# Swap by swap: a nanobody against ribosomal protein bS6

The target is small ribosomal subunit protein bS6 from Verrucomicrobiota.

Target sequence: MKRYEGLYILETAGKEENIKEAIDKISDEIKAHKGKVENVQKMDKKPFARGDAERNEGYYVNIIFQAPNDALPGLRSKLALTGLIYRQLYIIEPPPPRVKAKPALETTKA

Starting nanobody (VHH) binder, numbered sequentially rather than by an antibody scheme: QVQLVETGGGLVQPGGSLRLSCTASGFSLSGHNTTWYRQAPGKQRELVAVINSLDGETNYTDSVRGRFTISRDNTKNMVYLQMNSLKPEDTAVYYCNVPGNSSWGQGTQVTVSS

Predicted structure:
Amino acid sequence: MKRYEGLYILETAGKEENIKEAIDKISDEIKAHKGKVENVQKMDKKPFARGDAERNEGYYVNIIFQAPNDALPGLRSKLALTGLIYRQLYIIEPPPPRVKAKPALETTKA
Amino acid sequence: QVQLVETGGGLVQPGGSLRLSCTASGFSLSGHNTTWYRQAPGKQRELVAVINSLDGETNYTDSVRGRFTISRDNTKNMVYLQMNSLKPEDTAVYYCNVPGNSSWGQGTQVTVSS
Repeated sequence: MKRYEGLYILETAGKEENIKEAIDKISDEIKAHKGKVENVQKMDKKPFARGDAERNEGYYVNIIFQAPNDALPGLRSKLALTGLIYRQLYIIEPPPPRVKAKPALETTKA
Repeated sequence: QVQLVETGGGLVQPGGSLRLSCTASGFSLSGHNTTWYRQAPGKQRELVAVINSLDGETNYTDSVRGRFTISRDNTKNMVYLQMNSLKPEDTAVYYCNVPGNSSWGQGTQVTVSS
């Protein structure tokens, strides 16, 4: 199991309920690949640089999740086939520092 | 409301080829991911191929990978599905669509039969 940050740019079709459905589909696919979603962070709509003749924009979402090391290729392919995602990028998150695990233990700075 | 138009279907022998075309009435496809679907009689509509509007990356369902190629021509407002090495199980009505559009076109019939 590794911890990942998935960076997603969603094709919203301009409707808020489509964003929720896309996030739900991503979460379900993570679970189908034996993953566990930790956190979903909705960011913003942003226009693309290539909006010359018509304006295209995407909705940016971060999802922190855990999954087996071999899950990403299948996850990426399944999500790409949905057509709902303009871009997906995955970053491996380091494990949290040990000191961070106890709020009762006071540390005055790192 | 977007109207999608699928053309290029027909009757073809196994091993044959067809090229399907997709365009939209009064609407440009260039800013949207475009997906080909198919629906065989008595089956649910299934995803076949997608082309990403941002970077042009393509993806295919396993049963067509290596035989079908999705492509796009923004100057003609067209998305294509080149279908090679056709098999009887490819027989279906083929549709194109974009995310968020609930108005499906009439589709184009592809029949692969000896």

All structures and binding effects here are computed predictions, not measurements.

## Design 1

Q: Binder G31 hydrogen-bonds through its backbone to target Y86, and binder L54 rests against target F48, Y86 and R87. Binder E57 forms a salt bridge with target R76, while binder G100 grazes target N18. What is your best estimate: do G31→D, L54→M, E57→Q and G100→K together strengthen, weaken or preserve binding?

A: They weaken it greatly, by this estimate, so the start remains the incumbent, or best design so far. No reliable binding pose emerges. Losing the salt bridge may contribute, but the swaps cannot be judged separately.

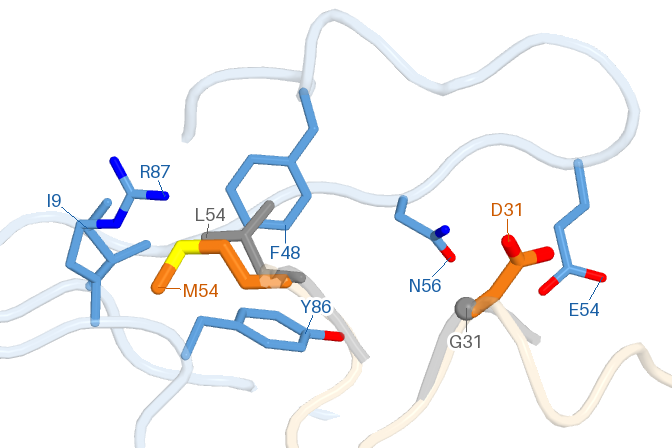
L54→M and G31→D overlaid on the earlier pose, with old side chains gray, new ones orange and target residues, including F48, Y86 and R87, blue. Throughout, dashed lines are the polar contacts of just the one model drawn; some don't hold up in repeat predictions, and the text doesn't count them.

## Design 2

Q: Binder G100, in CDR3, only brushes target N18. Would the binder bind better or worse after G100→D?

A: Far worse, the prediction says, and the incumbent stays. The binder cannot be placed with confidence. One possible reason is repulsion between the new carboxylate and nearby target E11.

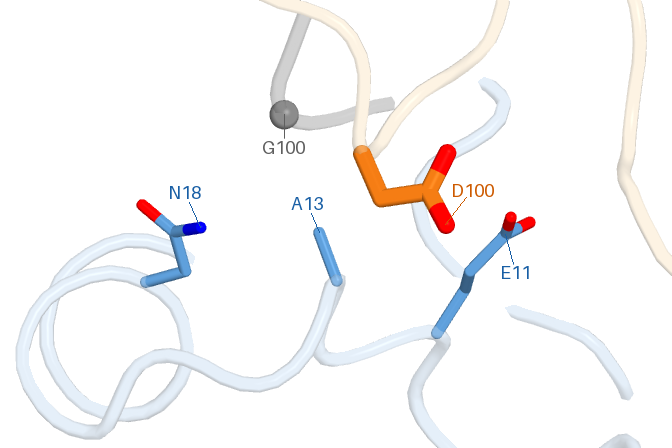
G100→D overlaid on the earlier pose, near target E11, A13 and N18.

## Design 3

Q: In CDR2, binder N52 hydrogen-bonds to the backbone of target I85 and Y86. Any binding benefit from N52→S?

A: None. It is a large predicted liability and is discarded. The pose becomes uncertain. Serine can also form hydrogen bonds, but it is shorter and probably cannot reach the same backbone groups.

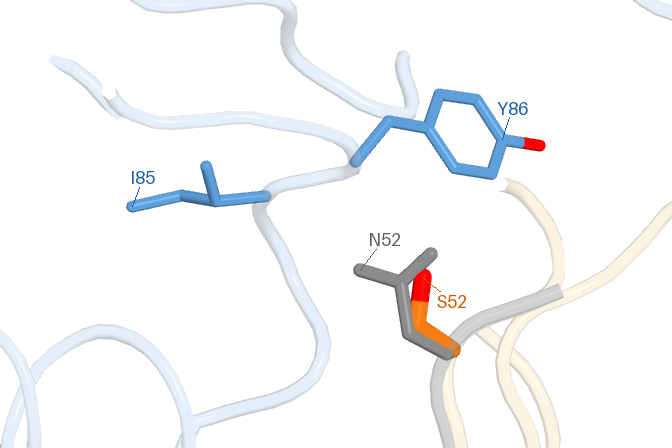
N52→S overlaid on the earlier pose, beside target I85 and Y86.

## Design 4

Q: Binder G31 and N52 both hydrogen-bond to target Y86, the latter also to target I85. Binder N59 and P99 lie against target A80 and E11, respectively. How is binding affected by G31→I, N52→R, N59→L and P99→K?

A: Very negatively, as modelled, so the incumbent holds. There is no dependable pose to inspect. Replacing N52 is a suspect, given design 3, though any of these bulkier side chains could interfere.

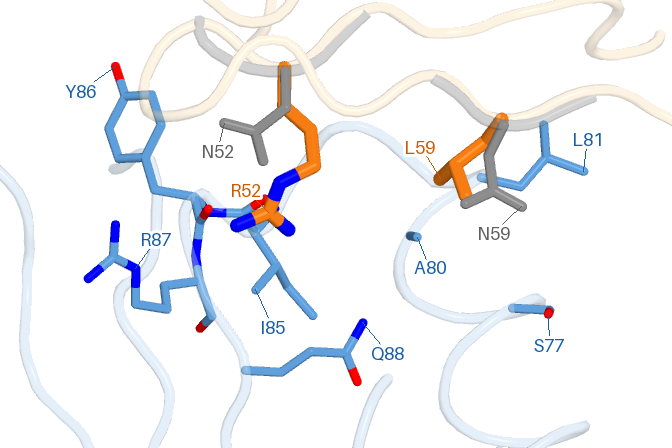
N59→L and N52→R overlaid on the earlier pose, near target A80, L81, I85 and Y86.

## Design 5

Q: Binder V50, in CDR2, makes a hydrophobic contact with L81 on a target helix. Does V50→A improve binding, or is it a liability?

A: It improves predicted binding, and A50 joins the incumbent. Alanine still touches target L81, so the contacts do not explain the gain. Perhaps removing valine's branches lets the helix settle more comfortably.

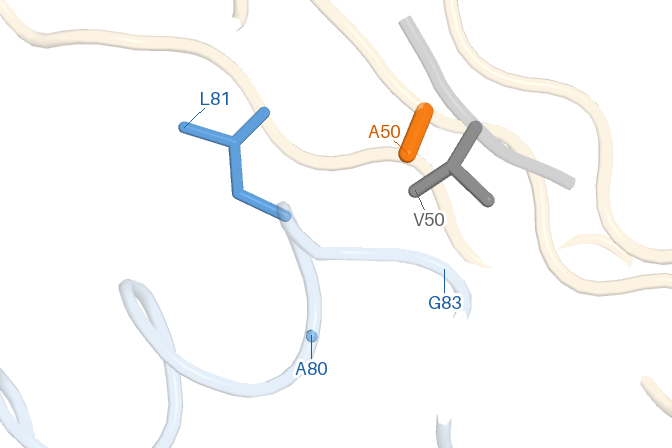
V50→A beside target A80, L81 and G83.

## Design 6

Q: With no side chain, binder G100 has only its marginal contact with target N18. Do you estimate that G100→R strengthens, weakens or preserves binding?

A: It strengthens binding, by this estimate, and is carried forward. Binder R100 hydrogen-bonds to the backbone of target E11 and lies along target E11 and R55. Binder P99 shifts from target E11 to G83, and binder G31 and H32 lose their respective hydrogen bonds to target Y86 and E11. Arginine's reach and bonding seem to outweigh both these losses and the like charge of target R55.

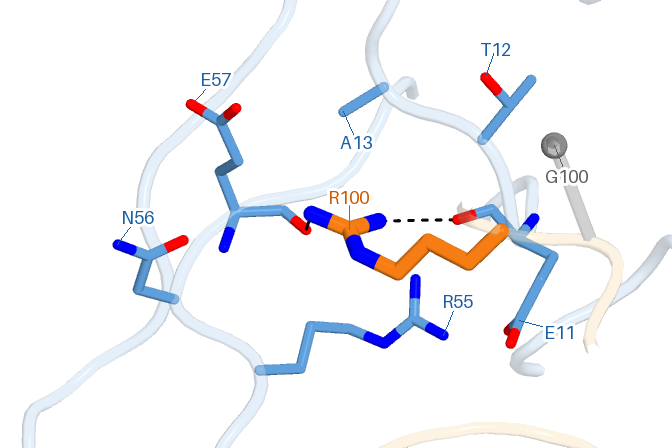
G100→R, with the old binder overlaid on the new pose, near target E11, A13 and R55.

## Design 7

Q: Binder L54, in CDR2, leans on Y86 and R87 of a target strand. Would the binder bind better or worse after L54→R?

A: Better, in the prediction, making this the incumbent. Binder R54 keeps both contacts and adds a hydrogen bond to the backbone of target Y86. Its long stem plausibly stands in for leucine while its tip bonds, offsetting the nearby positive charges of target R76 and R87.

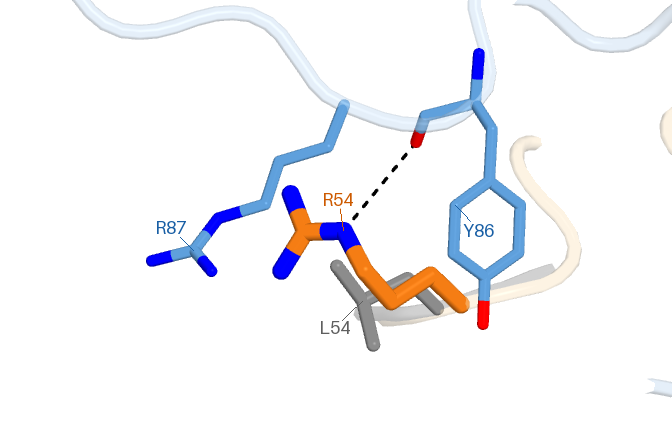
L54→R against target Y86 and R87.

## Design 8

Q: Binder S28 and S30 skim target E54, and binder N59 sits against target A80 and L81. Binder N33 hydrogen-bonds through its backbone to target E11 and also bonds to the backbone of target G83 and I85. Any binding benefit from S28→I, S30→R, N33→S and N59→R?

A: None. The set is a severe predicted liability, and the incumbent stands. No convincing complex forms. Shortening N33 could dismantle its hydrogen bonds, but that swap is not tested alone.

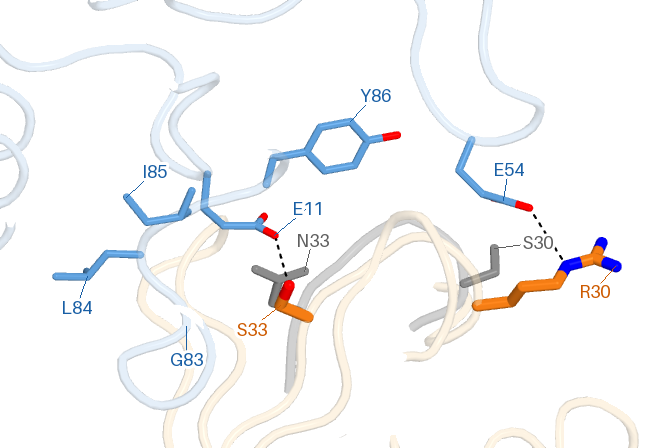
N33→S and S30→R with target E11, E54, G83 and I85.

## Design 9

Q: Binder H32 grazes target E11, and binder R54 engages target Y86 and R87. Binder N59 meets target A80 and L81, and binder P99 meets target G83. How is binding affected by H32→R, R54→Q, N59→W and P99→Q?

A: Negatively, by a wide computed margin, so none is kept. The binder's placement is unresolved. Tryptophan might crowd the helix, or losing proline might loosen CDR3, but no single cause can be assigned.

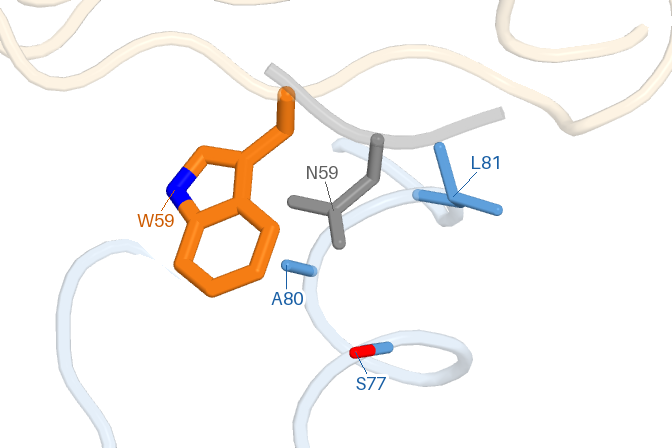
N59→W beside target S77, A80 and L81.

## Design 10

Q: Binder R54 lies against target Y86 and R87, hydrogen-bonding to the former's backbone. Does R54→K improve binding, or is it a liability?

A: It is a predicted liability, and the incumbent keeps arginine. Lysine touches only target Y86, without the hydrogen bond. Since both residues are positive, arginine's advantage probably comes from its broad, flat guanidinium group rather than its charge.

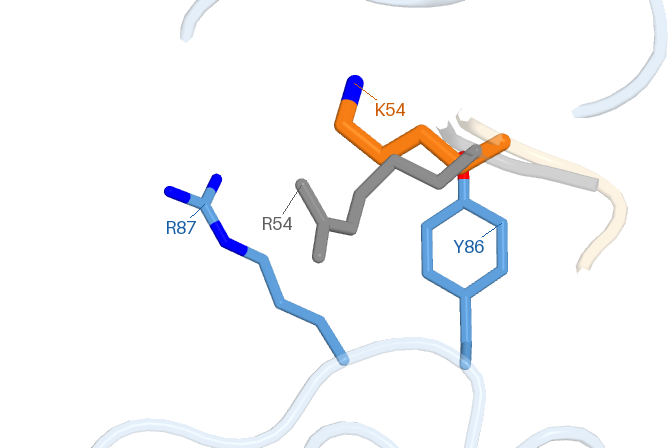
R54→K against target Y86 and R87.

## Design 11

Q: Binder N33 bonds to target E11, G83 and I85, and binder R54 to target Y86. Binder E57 pairs with target R76, while binder R100 contacts target E11, A13 and R55. What is your estimate for N33→T, R54→T, E57→W and R100→E: stronger, weaker or preserved binding?

A: Much weaker, by this estimate, leaving the incumbent in place. No trustworthy pose remains. Several polar contacts are disturbed at once, and an acid at binder position 100 may again repel target E11.

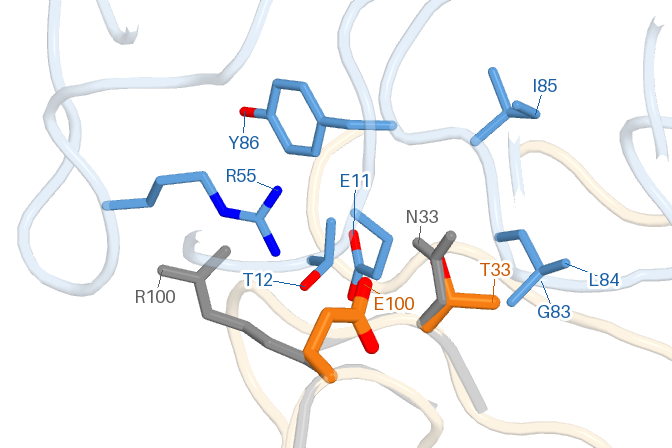
N33→T and R100→E overlaid on the earlier pose, near target E11, R55, G83 and I85.

## Design 12

Q: Binder H32, in CDR1, now scarcely reaches target E11. Would the binder bind better or worse after H32→R alone?

A: Far worse, as computed, so histidine stays. Arginine also hardly touches target E11, but its neighbors change. Binder N33 loses its backbone hydrogen bond to that glutamate, binder R100 stops resting on it, and binder P99 moves onto it from target G83. The longer side chain seems to unsettle the surrounding contacts despite its complementary charge.

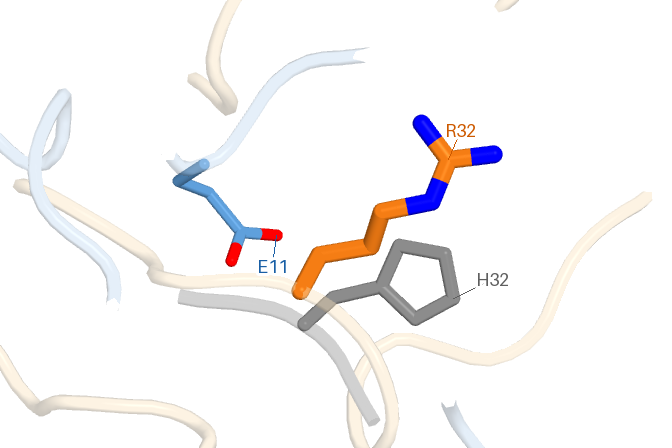
H32→R near target E11.

## Design 13

Q: Binder S30 brushes target E54, and the backbone of binder G31 bonds to target R55. Binder S53 lightly touches target E11, R55 and Y86, while binder S102 has no consistent partner. Any binding benefit from S30→I, G31→R, S53→G and S102→K?

A: Yes, a predicted benefit, and all four enter the incumbent. In CDR1, binder I30 rests on target E54, whose backbone gains a hydrogen bond with binder H32. Binder R31 spans target D52, E54 and R55, forming a salt bridge with the aspartate. Binder G53 just grazes target Y86. In CDR3, binder K102 hydrogen-bonds to target N18 and forms a salt bridge with target E21. Extending the interface onto two acidic patches may help, though no swap can be credited individually.

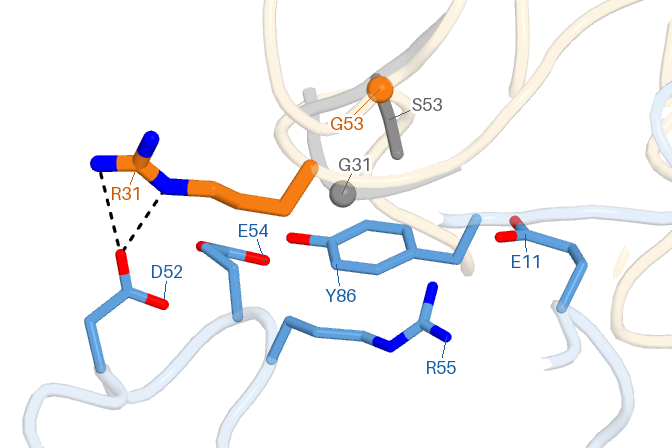
G31→R and S53→G with target E11, D52, E54, R55 and Y86.

## Design 14

Q: Binder R31 pairs with target D52 and lies across target E54 and R55. How is binding affected by R31→P?

A: It isn't, really: predicted binding is about the same, and the incumbent keeps R31. Proline touches only target E54, with which binder I30 loses its packing and binder H32 its hydrogen bond. The salt bridge may be worth little, or proline's rigidity may compensate.

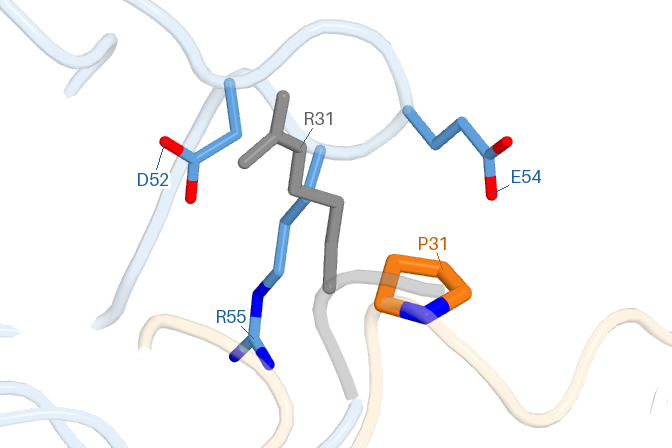
R31→P beside target D52, E54 and R55.

## Design 15

Q: Binder I30 and P99 contact target E54 and G83, respectively. Binder R100 engages target E11, A13 and R55, and binder K102 engages target N18 and E21. Do I30→S, P99→A, R100→F and K102→S improve binding, or are they a liability?

A: They are a major predicted liability and are dropped. Binder F100 and S102 find no lasting partner, binder S30 only skims target E54, and binder A99 settles on target E11. A new salt bridge between binder D62 and target K78 does not rescue the design. Losing R100 is a plausible cause, though it is not isolated here.

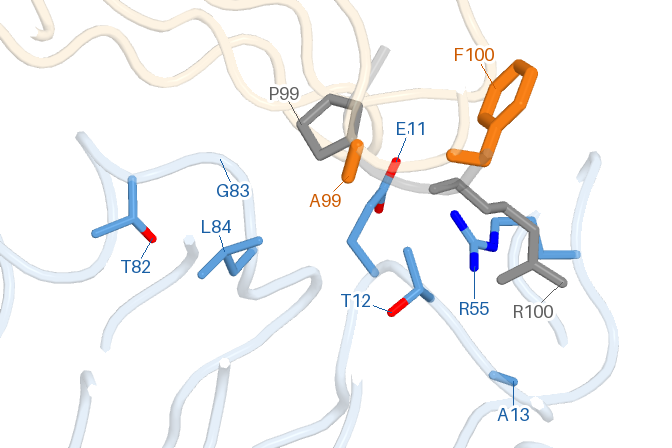
R100→F and P99→A near target E11, A13, R55 and G83.

## Design 16

Q: Binder R100 hydrogen-bonds to the backbone of target E11 and also lies against target A13 and R55. By your best estimate, does R100→G strengthen, weaken or preserve binding?

A: It weakens binding sharply, by this estimate, so R100 remains. Glycine merely brushes target T12. Over in CDR1, binder I30 loses its packing with target E54, and binder R31 its salt bridge with target D52. This suggests that R100 helps position the binder as well as making its own contacts.

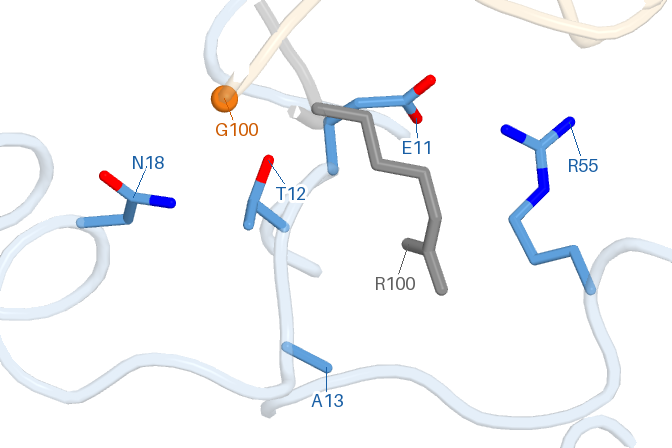
R100→G with target E11, T12, A13 and R55.

## Design 17

Q: Binder E57, in CDR2, forms a salt bridge with R76 on a target helix. Would the binder bind better or worse after E57→Y?

A: Worse, according to the prediction, and the incumbent is unchanged. Tyrosine rests on target A80, while binder N59 leaves that residue and hydrogen-bonds to target S77. Binder N52 gains a bond to the backbone of target I85. These additions apparently do not repay the lost charge pair.

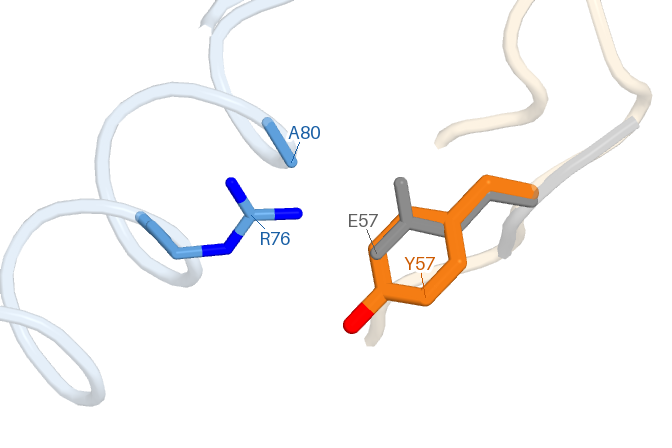
E57→Y beside target R76 and A80.

## Design 18

Q: Binder K102 hydrogen-bonds to target N18 and pairs with target E21. Any binding benefit from K102→H?

A: No benefit and no harm are predicted, so lysine stays. Histidine keeps the hydrogen bond and packing with target N18 but lacks the salt bridge, which suggests that this charge pair contributes little.

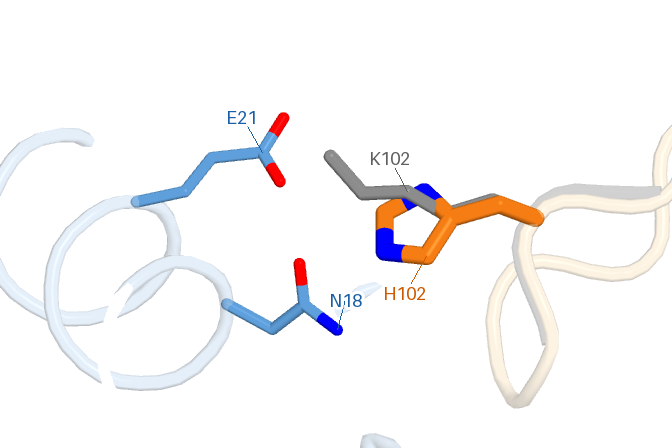
K102→H beside target N18 and E21.

## What this target wants from a binder

The overall best is design 13, predicted to bind far better than the start, with a confidently modelled interface. It carries S30→I, G31→R, V50→A, S53→G, L54→R, G100→R and S102→K.

Final sequence: QVQLVETGGGLVQPGGSLRLSCTASGFSLIRHNTTWYRQAPGKQRELVAAINGRDGETNYTDSVRGRFTISRDNTKNMVYLQMNSLKPEDTAVYYCNVPRNKSWGQGTQVTVSS

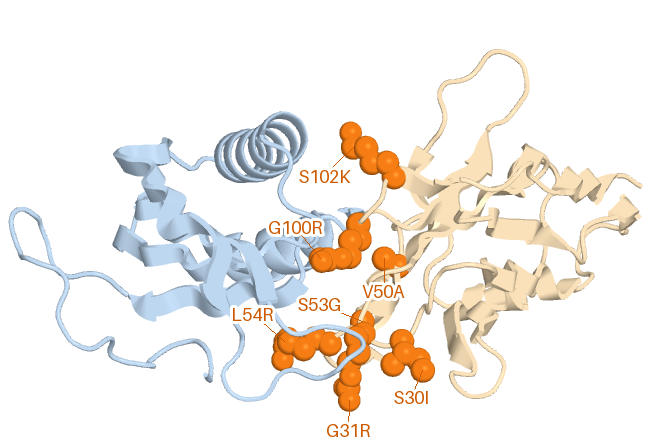
The whole final complex, with the target pale blue, the binder pale orange and side chains that differ from the start as orange spheres.

The predictions favor side chains that reach the target's exposed backbone. The clearest case is binder R100 at target E11, where glycine and aspartate both fare worse. Asparagine is favored over serine at binder position 52, against target Y86. Binder N33 bonds to the backbone of target G83 and I85 and looks worth keeping, although it is only ever swapped in groups.

Along the target's helix and strand from R76 to R87, the predictions favor a small alanine at binder position 50, glutamate at 57 for the salt bridge, and arginine over leucine or lysine at 54. That arginine still lies against target Y86 and R87 in the final model, though its backbone hydrogen bond is no longer evident.

The edges appear more forgiving: binder position 31 accepts arginine or proline, and 102 accepts lysine or histidine, so their salt bridges seem optional. The predictions argue against arginine at binder position 32, shortening N52, trading E57 for tyrosine, giving up R100, or replacing several well-engaged binder residues at once.